# Edits to a minibinder against an HTH marR-type domain-containing protein

The target was an HTH marR-type domain-containing protein from Alphaproteobacteria.

Target sequence: MPQTPPDIVALAEAVRPAVLHVSRRLRQAGQRTGLSAQDVLVLVQVRKQPGIGVSALADAERITRPTMSLHVKRLEAAGLLARRGDDSDGRRCGLTITPAAQGKLDEIRRERNDWLVERLAQLTPAERHLLAEAAPALERLADL

Starting binder sequence: MSKKELFNLVKDAYKDIRKKGGRPDSLMVLAEAVSKWLKKRGIDVPFEDISNVADDFLDWLDEQ

All structures and outcomes described here were predicted by computation, and none was tested in an experiment.

## Variant 1: D56F and E63R

The binder edits D56F and E63R left predicted affinity about the same. Position 63 traded a salt bridge with target R24 for a hydrogen bond and packing with target H21, while F56 found no lasting partner. Binder D59 also lost its salt bridge to target R27, so gains and losses may have cancelled. The starting design remained the running best.

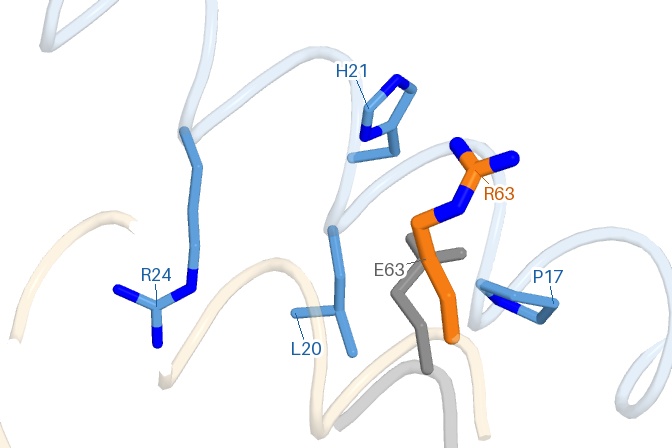
E63R near target H21 and R24, with the old side chain gray, the new one orange and target residues blue. These views use one predicted model apiece and draw its polar contacts as dashes; the text follows the consensus of the predictions, so the two can differ.

## Variant 2: A31T and E48D

With A31T and E48D, the design was superior by the score and became the running best. Unlike alanine, T31 packed against target Q38 and hydrogen-bonded to it, a natural pairing of hydroxyl and amide. The shorter D48 gave up a salt bridge with target R74. The new threonine contact is a plausible source of the gain, though neither edit was tested alone.

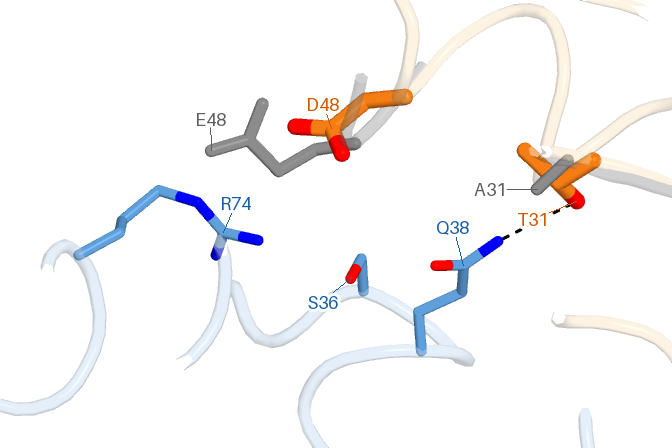
E48D and A31T beside target S36, Q38 and R74.

## Variant 3: M28T and F47L

Combining M28T with F47L made little difference to the score, and neither was kept. T28 hydrogen-bonded to target Q38 and E61 but lacked methionine's reach to target V42, M68 and H71. L47 added packing against target L70, perhaps offsetting some of that loss.

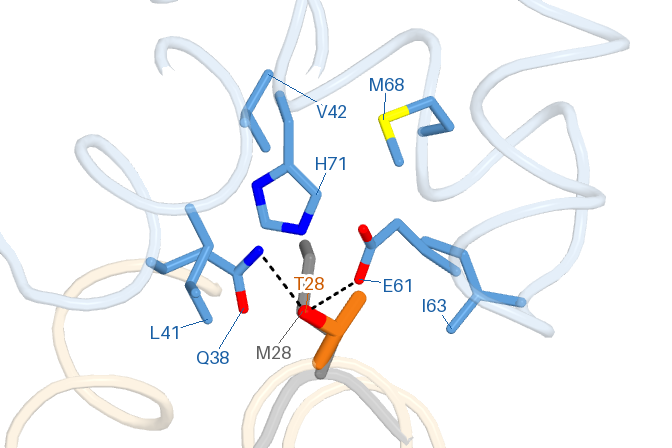
M28T among target Q38, V42, E61, I63, M68 and H71.

## Variant 4: V29I

Predicted affinity decreased sharply with V29I, which was discarded. Valine had rested against target R62, whereas the isoleucine variant could not be placed reliably on the target. The contacts do not explain why one extra carbon cost so much.

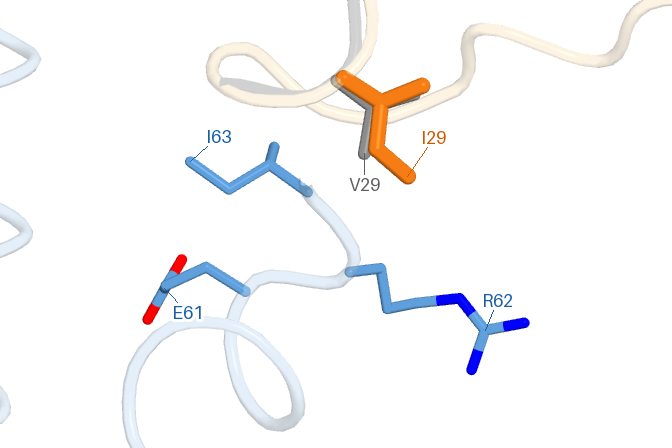
V29I next to target E61, R62 and I63.

## Variant 5: D55L

D55L increased predicted affinity and was carried forward. A salt bridge to target R27 gave way to packing against the same residue, suggesting that the arginine's hydrocarbon stem suits a nonpolar neighbor. The gain came despite the loss of the hydrogen bond from binder T31 to target Q38.

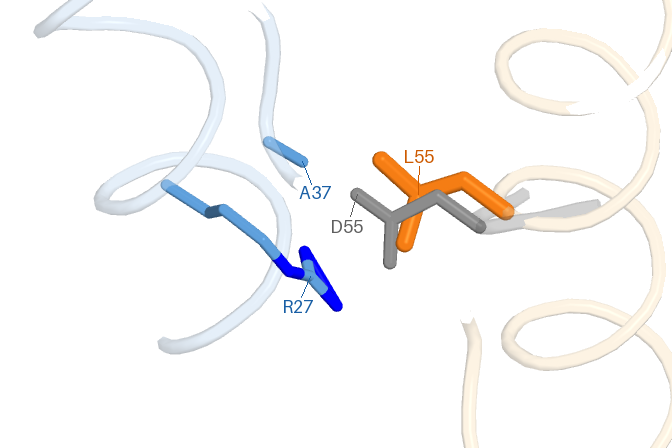
D55L with target R27 and A37.

## Variant 6: L27M, T31Y and E32L

The variant carrying L27M, T31Y and E32L was far inferior by the score and was dropped. No dependable binding arrangement emerged. Leucine could not reproduce the side-chain hydrogen bonds from binder E32 to target T64 and T67, and tyrosine may have crowded target Q38, but the edits' effects could not be separated.

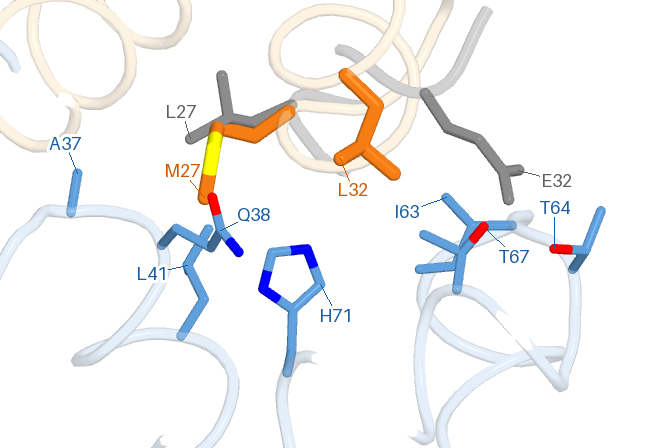
E32L and L27M near target A37, Q38, L41, T64 and T67.

## Variant 7: V29Q

On its own, V29Q greatly decreased predicted affinity, leaving the running best unchanged. A longer, polar side chain replaced the valine lying against target R62, and the modelled complex became too uncertain to interpret.

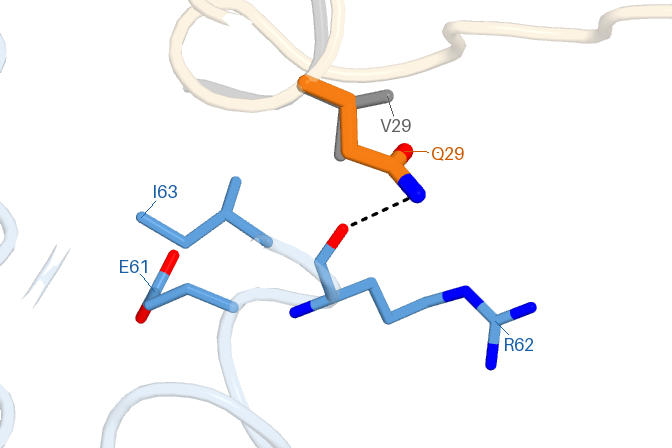
V29Q beside target E61, R62 and I63.

## Variant 8: V29T and D62T

V29T with D62T was also far inferior by the score and was not retained. Binder V29 had contacted target R62, while binder D62 had packed against target L20 and made a backbone hydrogen bond to target R16. Without a credible placement for the variant, the cause remained unclear.

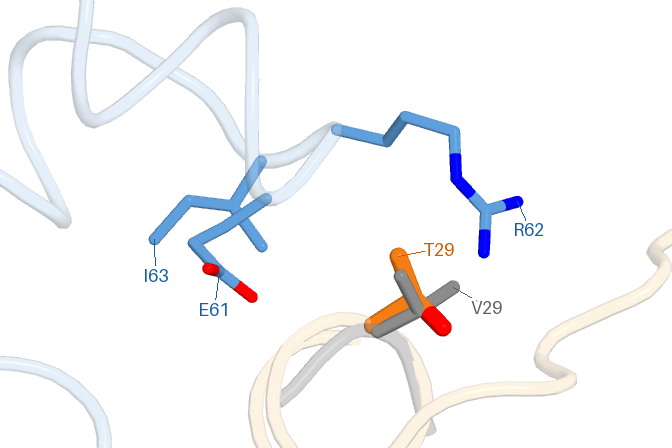
V29T near target E61, R62 and I63.

## Variant 9: E63N

Predicted affinity decreased with E63N, so glutamate stayed. Both side chains only grazed the target around R16, although binder F47 lost contact with target H71 elsewhere. Removing a negative charge near target R16 and R24 may have mattered, but arginine had been tolerated here in variant 1, so charge alone is an incomplete explanation.

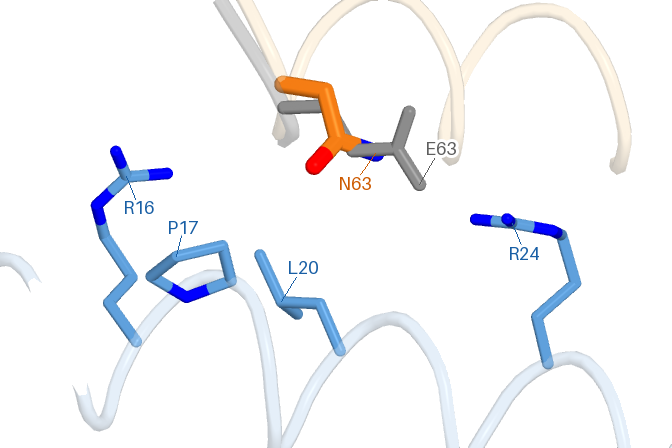
E63N with target R16, P17, L20 and R24.

## Variant 10: V29Q, F47L and S51G

Together, V29Q, F47L and S51G were superior by the score, and all entered the running best. Q29 kept the packing against target R62 and added a hydrogen bond to its backbone. L47 reached target L70 as well as T67 and H71, and its backbone hydrogen-bonded to target Q38. G51 lost serine's hydrogen bond to target Q38, while binder T31 regained its own.

Because V29Q alone had fared so poorly, its effect evidently depended on the accompanying edits. Smaller residues at binder positions 47 and 51 may have let the helices settle differently against the target.

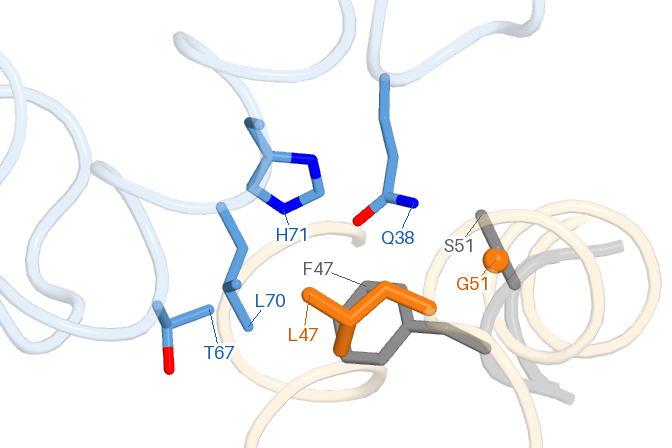
F47L and S51G beside target Q38, T67, L70 and H71.

## Variant 11: E32W

E32W caused a large decrease in predicted affinity and was rejected. Glutamate had packed against target I63, T64 and T67, hydrogen-bonding to both threonines and to the T64 backbone. Tryptophan retained only packing against target T67. This site appears to suit a carboxylate, which can accept several hydrogen bonds as an indole cannot.

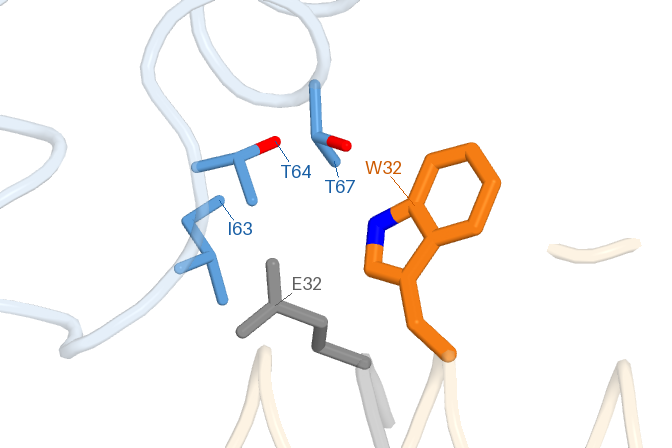
E32W with target I63, T64 and T67.

## Variant 12: D62A

The score hardly moved with D62A, which was not adopted. Aspartate had packed against target L20 and alanine merely brushed it, suggesting that this peripheral contact contributed little.

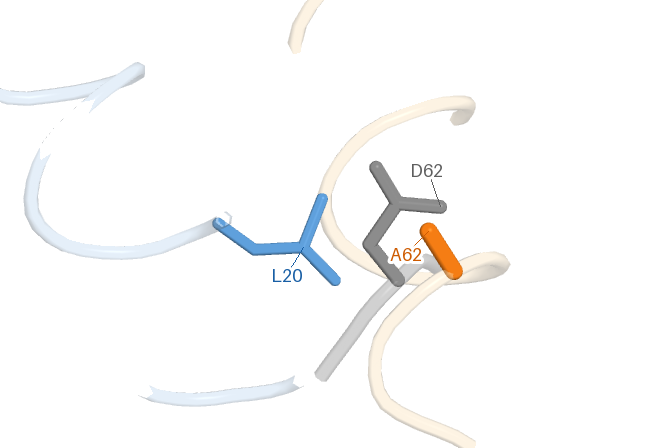
D62A next to target L20.

## Variant 13: M28K, D48H and E63S

M28K, D48H and E63S gave a variant far inferior by the score, and none was kept. No reliable complex was predicted. Lysine brought a charge to where methionine had nestled among target L41, V42, I63 and M68, which was probably costly. The other edits removed acids that, in the running best, formed salt bridges with target R74 and R24, so they may also have contributed.

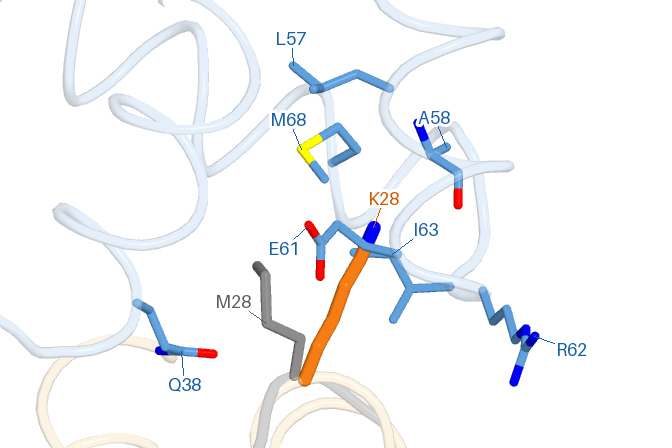
M28K, with the variant overlaid on the earlier design's pose, near target Q38, E61, I63 and M68.

## Variant 14: V10I and M28L

Predicted affinity was essentially unchanged by V10I and M28L, and the running best stood. Binder position 10 had no persistent target contact with either residue. L28 lost target I63 and M68 but preserved the rest of methionine's packing, apparently enough for this largely nonpolar pocket.

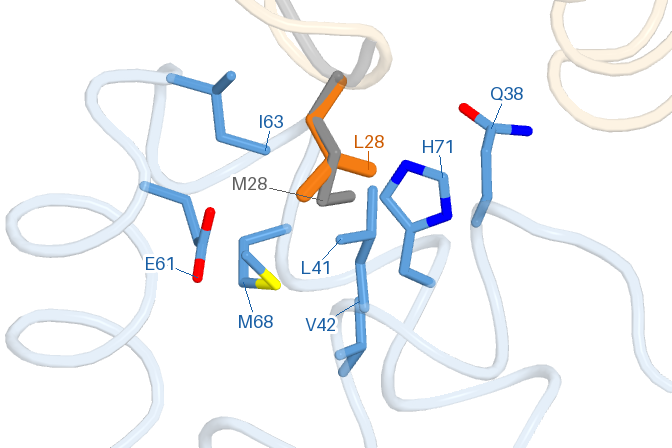
M28L among target L41, V42, I63, M68 and H71.

## Variant 15: M28L, S35H and K36I

The combination of M28L, S35H and K36I scored about level with the running best and did not replace it. L28 made the same contacts as in variant 14, and binder positions 35 and 36 engaged the target neither before nor after. Leucine again seemed an adequate substitute for methionine.

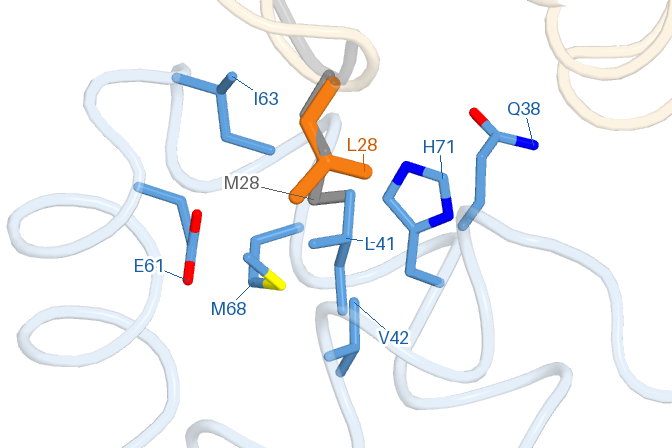
M28L with target Q38, L41, V42, E61 and H71.

## Variant 16: L47F and D62E

Predicted affinity decreased steeply with L47F and D62E, and both were set aside. Phenylalanine touched target T67 but lost target L70 and H71, while E62 only skimmed target L20. Binder M28 also lost target L41, V42 and H71, suggesting that the bulkier ring disturbed the neighboring pocket, although L47F was not isolated.

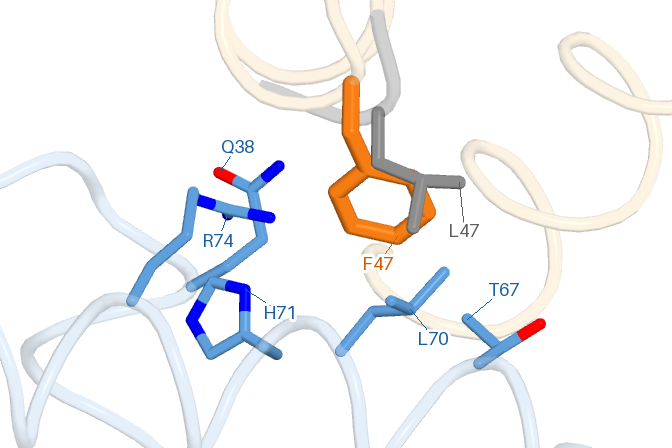
L47F near target Q38, T67, L70, H71 and R74.

## Variant 17: Q29A and L47F

Pairing Q29A with L47F was far inferior by the score, so the running best was retained. A29 still lay against target R62 but lacked the hydrogen bond to its backbone. F47 again lost target L70 and H71. The two poor results sharing L47F suggest that leucine suited this background better, though the missing hydrogen bond may have added to the penalty.

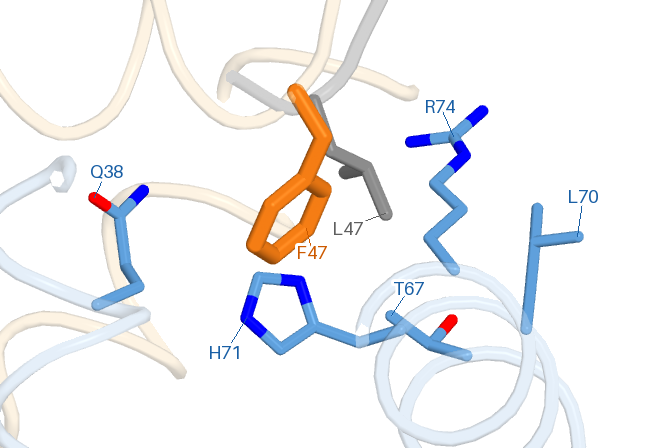
L47F beside target Q38, T67, L70 and H71.

## The final design and what the predictions favor

The best design overall was variant 10, carrying V29Q, A31T, F47L, E48D, S51G and D55L. It was far superior to the starting design by the score, and its interface was predicted with confidence.

Final binder sequence: MSKKELFNLVKDAYKDIRKKGGRPDSLMQLTEAVSKWLKKRGIDVPLDDIGNVALDFLDWLDEQ

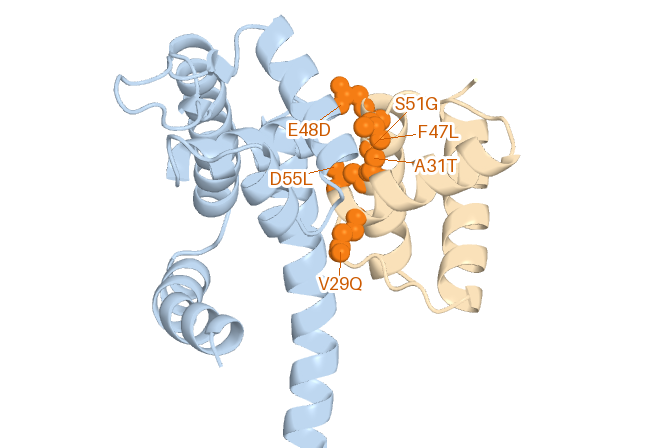
The whole final complex, with the target pale blue, the binder pale orange and side chains that differ from the start as orange spheres.

At the center of the interface, the predictions favor methionine or leucine at binder position 28, against target L41 and V42, and glutamate at position 32, hydrogen-bonded to target T64 and T67. Threonine at binder position 31 suits target Q38. Binder Q29, L47 and G51 are favored as a set, with glutamine engaging the target R62 backbone and leucine covering target T67, L70 and H71.

Toward the edges, the predictions prefer leucine over aspartate at binder position 55, beside target R27. Acids at binder positions 48, 59 and 63 pair with target R74, R27 and R24, respectively, while binder position 62 tolerates alanine. The predictions argue against tryptophan at binder position 32 and against changing binder V29 in isolation. On the less direct evidence of combined edits, they also disfavor lysine at position 28, leucine at 32 and a return to phenylalanine at 47.